# Fitting a minibinder to a MarR/EmrR family regulator

The binder covered a mostly helical surface on a MarR/EmrR family transcriptional regulator from Eubacteriales, where hydrophobic side chains lay among lysines and glutamates. All structures and outcomes here were predicted by computer, with no experiment behind them.

Target: MYTIDNMNSKLYIDRLPRKLLNVINHFNETDKKARNFGTDTVLHLSEIHLIEFIGNNENLSVSEIARRRNVTKGAISQTLIRLEDKKLVIKALNSKNKSQIIISLTEKGWIAYCQHKKYHENINKIILSCINGKSERDINTIYSFLNKLEKLF

Starting binder, 93 residues: SLEELFDYQFNRFFDIQEEYNLNGMDYGKLLKYYEKLKKAVKDGDDDKAKKYYDKLYQAYKDHFADADEPGELKMRDAWGEFLEELYKQYFER

The two are predicted to dock like this:
Amino acid sequence: MYTIDNMNSKLYIDRLPRKLLNVINHFNETDKKARNFGTDTVLHLSEIHLIEFIGNNENLSVSEIARRRNVTKGAISQTLIRLEDKKLVIKALNSKNKSQIIISLTEKGWIAYCQHKKYHENINKIILSCINGKSERDINTIYSFLNKLEKLF
Amino acid sequence: SLEELFDYQFNRFFDIQEEYNLNGMDYGKLLKYYEKLKKAVKDGDDDKAKKYYDKLYQAYKDHFADADEPGELKMRDAWGEFLEELYKQYFER
């Protein structure tokens, strides 16, 4: 009796770290998959995330984008070249400062932006369905656990 | 609320697009001005909100001028209802 109860508790405690790692790995593999996000071209993770940033922060220069994303100007420039080749962004002179090049989305870029937002809304609905019917205490416990893990990384 | 009105149209747009298998590449201009309008309204920038409302309304008229298929008509009605409700809630009051 005690051995069976102790085995069940020990089983969950021993499996929890493995279960968490499996969820993280599954999510990473899903995010690595190239998707077209409602366009006629394949978009990689770095590309769709830059589209999201540009849509939320239009008319920034490459330097301003790099600074805000805390990455090198070279890395942003390489991704922008690919996005421009795919007709998802355009470079234009700033009408208020003709020595500055600014970045905005094309109409195709806005399609990708909105599809990516819809994808995340669907993922959020799935996550919320997993906790549907849980008590406030249970949800707080899950959140506290995730928050503690997030601070370790 | 205004946020709820925008969210309702956003989700309805994708629901109609999926239900009728509409080509998403046709709606880029509408989505562009929708998002710019949403941001202007959220920021309380009435000048930009009016600018992007007018652009969205013109894109709506141009896109649906010759609509005659069931899915396009449904989509026309959805965007039209959104534009009318937004005008009442934001620009009249």
């Amino acid at each position: 009796m005690y051995t069976i109860d102790n085995m069940n508790s020990k089983l969950y405690i021993d499996r929890l770290p493995r279960k968490l790692l499996n969820v993280i790995n599954h999510f990473n593999e899903t995010d690595k998959k190239a998707r077209n996000f409602g366009t006629d071209t394949v978009l990689h993770l770095s590309e769709i995330h830059l589209i999201e940033f540009i849509g939320n922060n239009e008319n920034l220069s490459v330097s301003e984008i790099a600074r805000r994303r805390n990455v090198t100007k070279g890395a942003i420039s390489q991704t922008l070249i690919r996005l421009e080749d795919k007709k998802l962004v355009i470079k234009a002179l700033n009408s208020k400062n003709k020595s500055q090049i600014i970045i905005s989305l094309t109409e195709k870029g806005w399609i990708a932006y909105c599809q990516h937002k819809k994808y995340h809304e669907n993922i959020n609905k799935i996550i919320l369905s997993c906790i549907n019917g849980k008590s406030e205490r249970d949800i707080n416990t899950i959140y506290s656990f995730l928050n503690k893990l997030e601070k370790l990384f | 609320s205004l946020e709820e009105l925008f969210d309702y149209q956003f989700n309805r747009f994708f629901d109609i697009q999926e239900e009728y298998n509409l080509n998403g590449m046709d709606y880029g201009k509408l989505l562009k001005y929708y998002e710019k309008l949403k941001k202007a309204v959220k920021d309380g920038d009435d000048d930009k909100a009016k600018k992007y409302y007018d652009k969205l309304y013109q894109a709506y008229k141009d896109h649906f001028a010759d609509a005659d298929e069931p899915g396009e008509l449904k989509m026309r009605d959805a965007w039209g209802e959104f534009l009318e409700e937004l005008y009442k809630q934001y620009f009249e009051r």

From the binder's first helix, F10 and F14 lay against the target's C114 and K118, while N11 hydrogen-bonded to that lysine. From its second, M25, K29, L31, K32 and E35 covered a patch including the target's E107, W110 and I111. Each trial altered the parent sequence, meaning the best design so far, and was compared with it.

## Trial 1: F10L and F14W

F10L with F14W underperformed badly in silico. Both phenylalanines had rested on the target's C114 and K118. With one shrunk and the other enlarged, no reliable complex was predicted, and neither swap could be blamed alone.

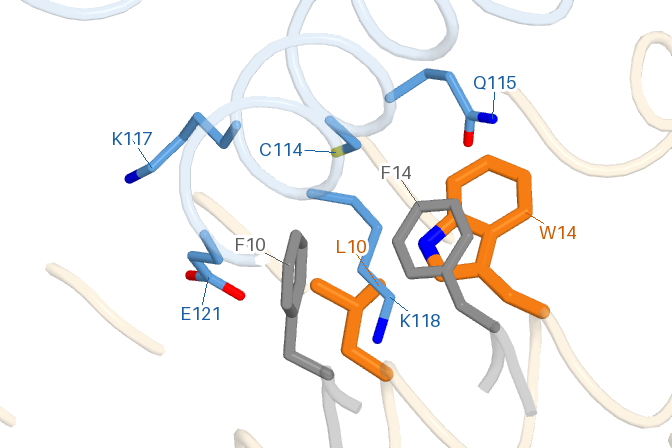
F10L and F14W near target C114 and K118, with old side chains gray, new ones orange and target residues blue. The close-ups each come from a single predicted structure, whose polar contacts are dashed; some don't hold up in repeat predictions, and the text doesn't count them.

## Trial 2: N11T and K32H

N11T and K32H were expected to hurt severely. The binder's N11 had hydrogen-bonded to target K118, and K32 had lain against target W110. The shorter replacements may have reached neither, but the pose was too uncertain to tell.

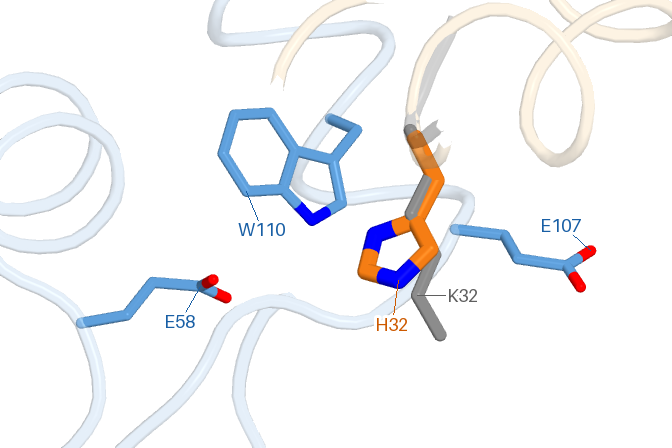
K32H overlaid on the parent's pose, near target E107 and W110.

## Trial 3: E35A and K36L

The pair E35A and K36L underperformed in silico. Both new side chains touched target W110, but the salt bridges to target K117 and E58 vanished. Alanine also fell short of the target's Y113 and C114, so lost coverage may have mattered alongside charge.

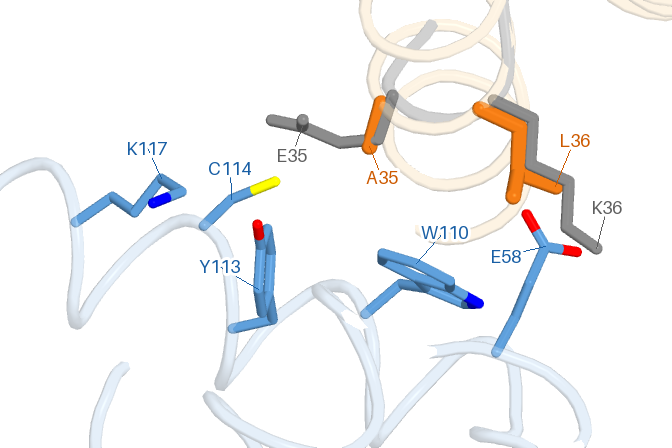
E35A and K36L with target E58, W110 and K117.

## Trial 4: F10L, K32Y and E35F

Together, F10L, K32Y and E35F were expected to hurt greatly. No dependable pose emerged. Two rigid rings might have crowded target W110, though F10L had also appeared in an earlier loss.

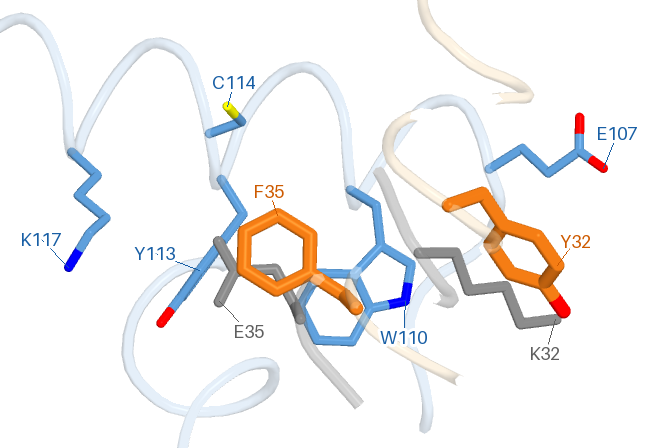
K32Y and E35F around target W110 and Y113.

## Trial 5: F10E and E35D

F10E plus E35D underperformed by a wide margin in silico. Both old residues had contacted target C114 and K117. Acids might seem suited to a nearby lysine, but these swaps removed a ring and shortened a side chain, and the binder could not be placed reliably.

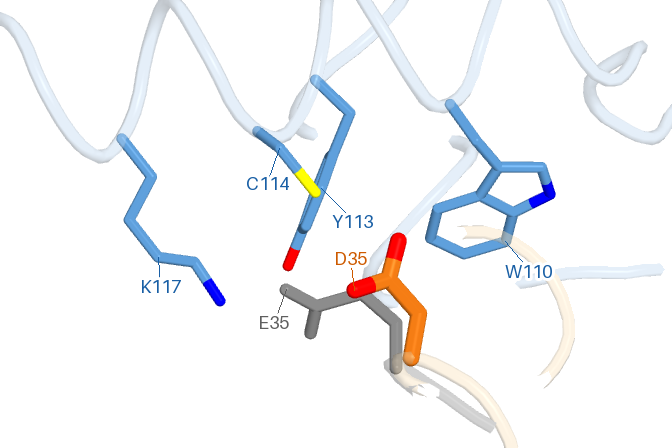
E35D overlaid on the parent's pose, near target C114 and K117.

## Trial 6: G24L and K39R

G24L with K39R outperformed the parent sequence in silico. Binder G24 had only grazed target I111, whereas leucine reached the loop at target G38. Binder K39 had lacked a lasting partner, whereas arginine hydrogen-bonded to the backbone of target N56. Either extension of the interface could explain the gain, and both swaps were carried forward.

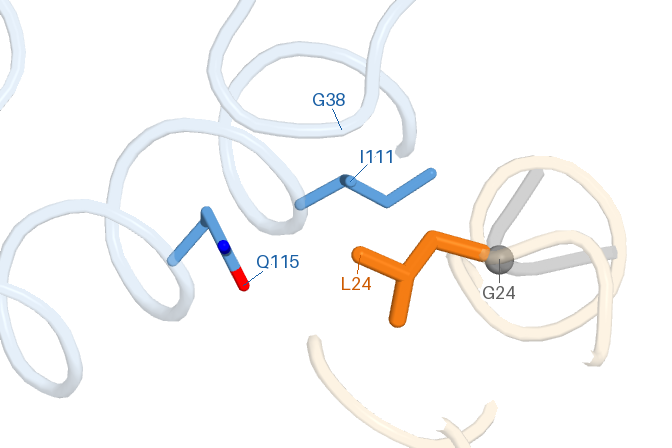
G24L with target G38, I111 and Q115.

## Trial 7: F10W, N11W and F14Q

F10W, N11W and F14Q were expected to hurt substantially. Binder W10 gained a hydrogen bond to target E121 but left K117, W11 found no stable partner, and Q14 bonded to target K118 while leaving C114 and Q115. Binder R39 also lost its backbone bond. The new polar contacts, including a salt bridge from binder E18, apparently could not compensate.

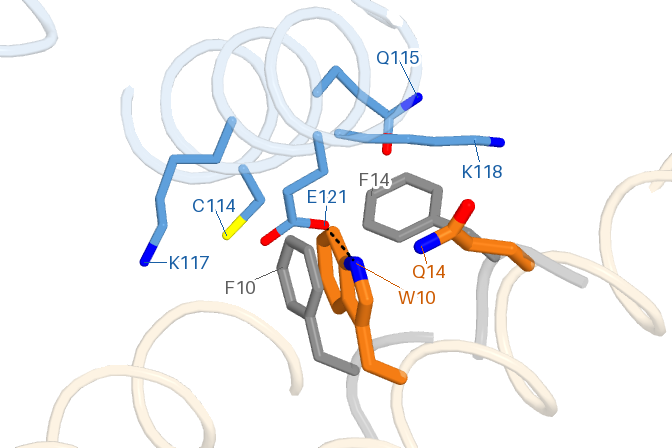
F10W and F14Q near target C114, K118 and E121.

## Trial 8: N11D, E35L and R39Q

In silico, the combination of N11D, E35L and R39Q underperformed. Binder D11 formed a salt bridge with target K118 but sat near the like-charged E121. Leucine kept the glutamate's packing without its bridge to target K117, glutamine lost the bond to target N56, and binder L31 slipped off I111. Any of these could have contributed.

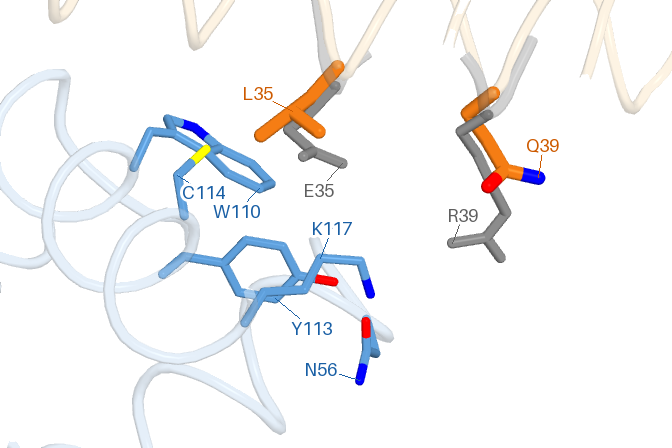
E35L and R39Q with target N56, W110 and K117.

## Trial 9: F10Y, N11L and L24T

F10Y, N11L and L24T underperformed heavily in silico. Tyrosine and threonine bonded to the backbone of target C114 and G38, respectively. However, the ring no longer lay against target K118 and E121, and leucine could not replace the asparagine's hydrogen bond. Loosening the hold on K118 was a plausible cost.

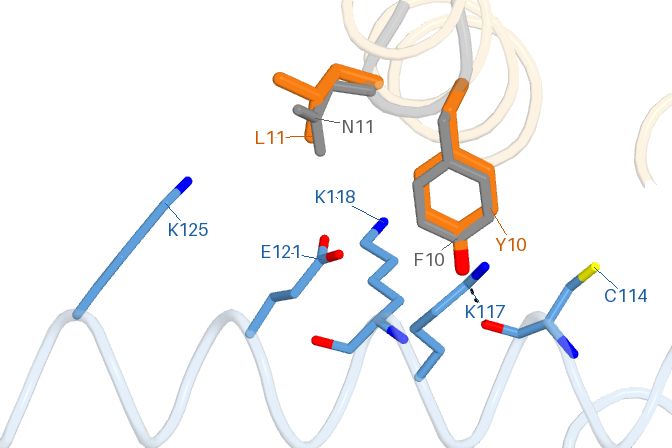
F10Y and N11L near target C114, K118 and E121.

## Trial 10: N23D, K32M and E35M

N23D, K32M and E35M were expected to help. Binder position 23, in a loop, stayed clear of the target. M32 kept the contact with target W110 and added E107, while M35 still covered target W110, Y113 and C114 without the salt bridge. Flexible, nonpolar methionines may have molded to this aromatic patch at less cost than burying charges. No swap was tested alone, and all three joined the parent sequence.

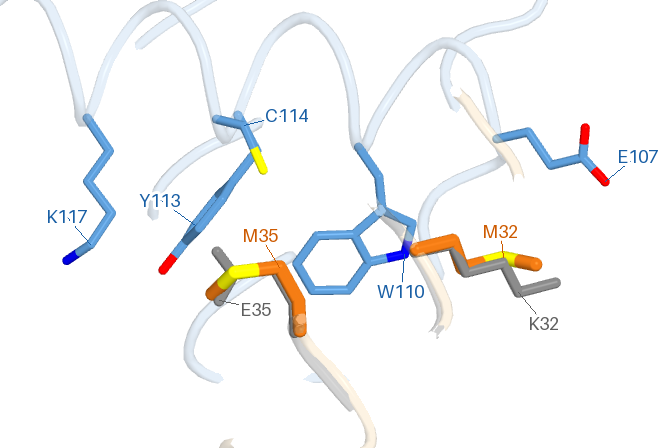
K32M and E35M with target E107, W110 and Y113.

## Trial 11: F14R and K29D

F14R with K29D was expected to hurt badly. The pose became uncertain, but charge repulsion was one possible cause: arginine replaced a ring beside target K118, and aspartate replaced a lysine beside target E107.

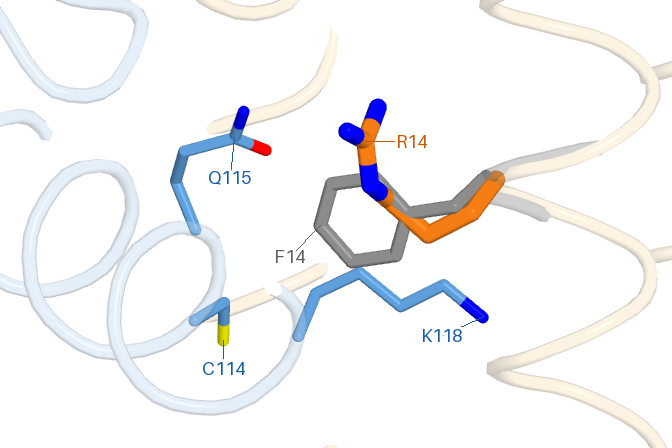
F14R overlaid on the parent's pose, near target Q115 and K118.

## Trial 12: F10L, F14W and M25E

The set F10L, F14W and M25E underperformed sharply in silico. Tryptophan kept the phenylalanine's partners, but binder L10 disengaged and N11 lost its hydrogen bond. Binder M25 had nestled against target T39, D40 and K108, while glutamate merely brushed I111. Both binder helices thus gave up packing, which probably explained the drop.

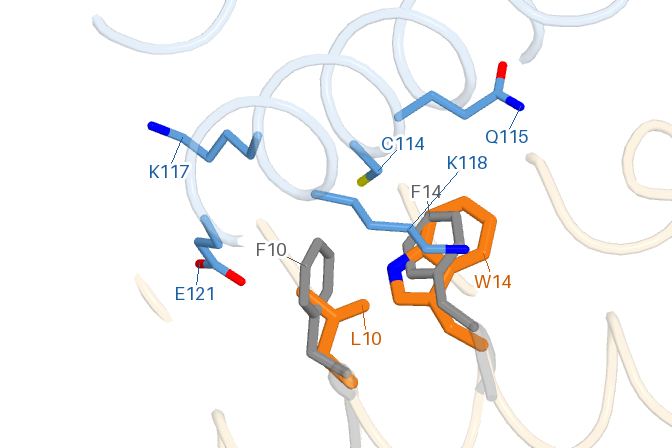
F10L and F14W near target C114, Q115 and K118.

## Trial 13: G28F and R39L

A large loss in silico followed G28F and R39L. Binder G28 had lightly touched target E107 and I111, perhaps leaving no room for a ring, and leucine could not offer the arginine's hydrogen bond. No trustworthy pose was available to test either idea.

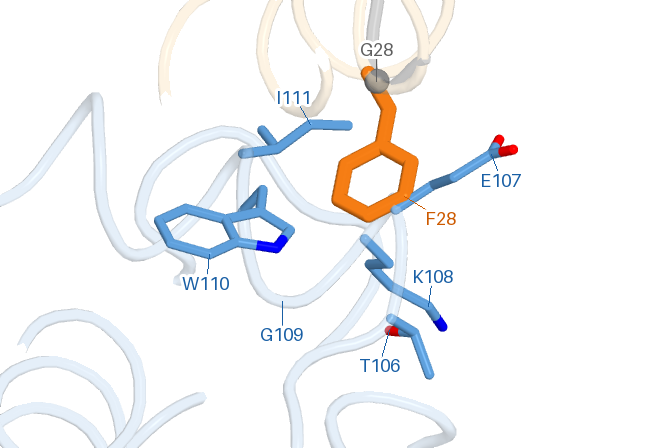
G28F overlaid on the parent's pose, near target E107 and I111.

## Trial 14: M25A and G28N

M25A and G28N were expected to hurt considerably. Asparagine bonded to target E107 and pressed against I111, but alanine lost the methionine's contacts and binder L24 left target G38. The smaller side chain at 25, added bulk at 28, or both may have released the target's loop.

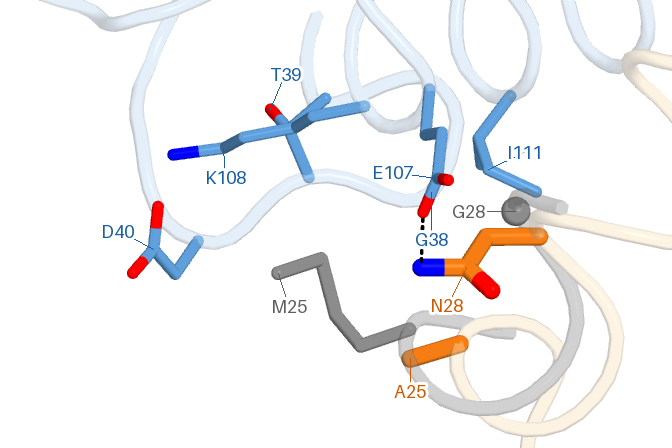
M25A and G28N with target T39, E107 and I111.

## Trial 15: L24Q, G28S and K36S

With L24Q, G28S and K36S, the design underperformed markedly in silico. Glutamine left target G38 to bond with Q115, S28 bonded to target E107, and S36 lost the salt bridge to target E58. Binder M25 and L31 also came away from T39 and I111, respectively, hinting that even serine at 28 might shift the helix.

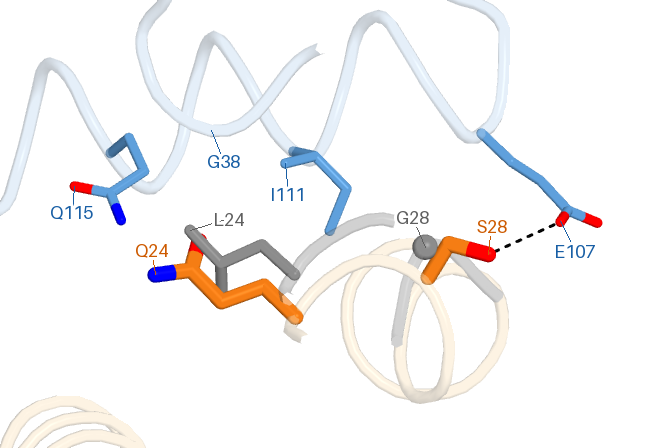
L24Q and G28S with target G38, E107 and Q115.

## Trial 16: G28P, M32N and M35Q

G28P, M32N and M35Q were expected to hurt severely. No convincing complex was predicted. Proline tends to disrupt helices, and polar amides replaced both methionines over target W110, so several causes were plausible.

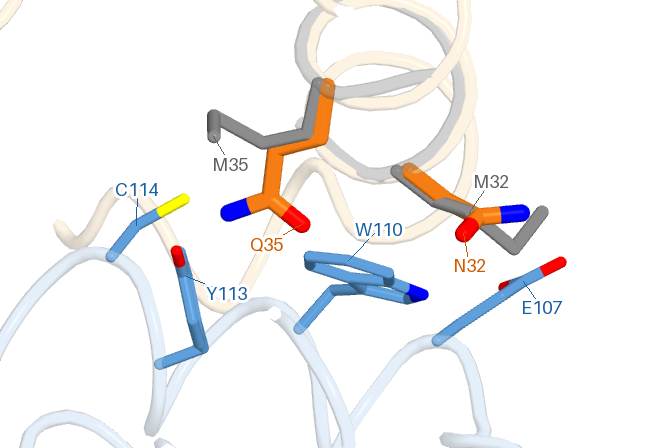
M32N and M35Q overlaid on the parent's pose, near target W110 and Y113.

## Trial 17: M32Y and K38R

M32Y with K38R underperformed in silico. Tyrosine touched target E107 and W110 just as methionine had, and arginine moved clear of the like charge on target K117 that binder K38 had faced. The contacts did not explain this loss.

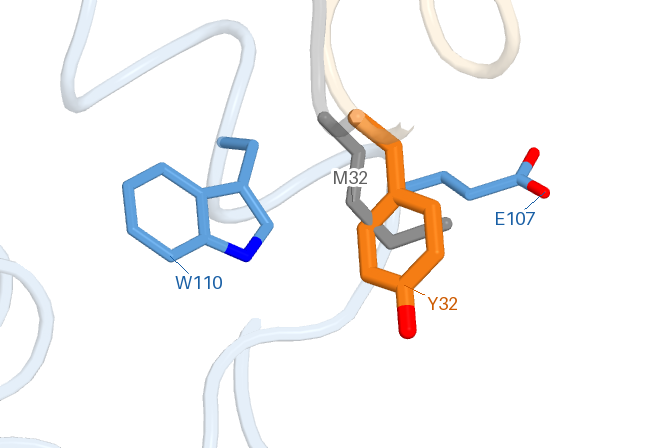
M32Y with target E107 and W110.

## The final design

The best design came from trial 10 and carried N23D, G24L, K32M, E35M and K39R. It far outperformed the starting binder in silico, with a confidently predicted interface.

Final sequence: SLEELFDYQFNRFFDIQEEYNLDLMDYGKLLMYYMKLKRAVKDGDDDKAKKYYDKLYQAYKDHFADADEPGELKMRDAWGEFLEELYKQYFER

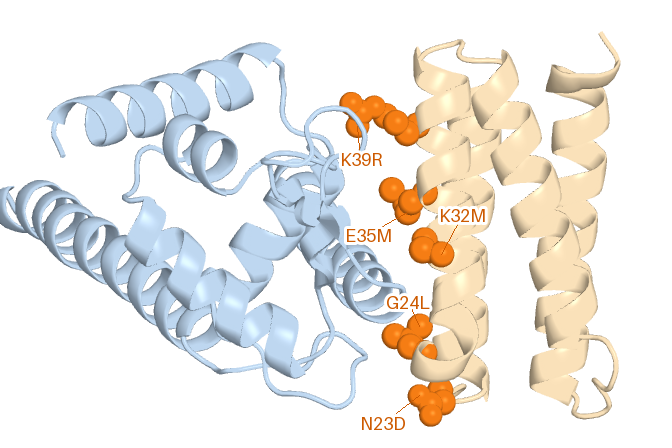
The final complex, with the target pale blue, the binder pale orange and changed side chains as orange spheres.

## What this target wants

The predictions favored phenylalanines at binder positions 10 and 14 over the target's C114 and K118, with asparagine at 11 bonding to that lysine. On the second helix, they favored nonpolar side chains: L24 and M25 against the target's G38–D40 loop, L31 against I111 and C114, and flexible methionines at 32 and 35 over W110. At the edges, the best design kept K29 beside target E107, K36 paired with E58, and R39 bonded to the N56 backbone.

The predictions disfavored replacing either phenylalanine, adding any tested side chain at binder G28, putting rings at 32, and trading packing for extra hydrogen bonds. Because every trial combined swaps, these preferences were inferred from patterns and were not established for single residues.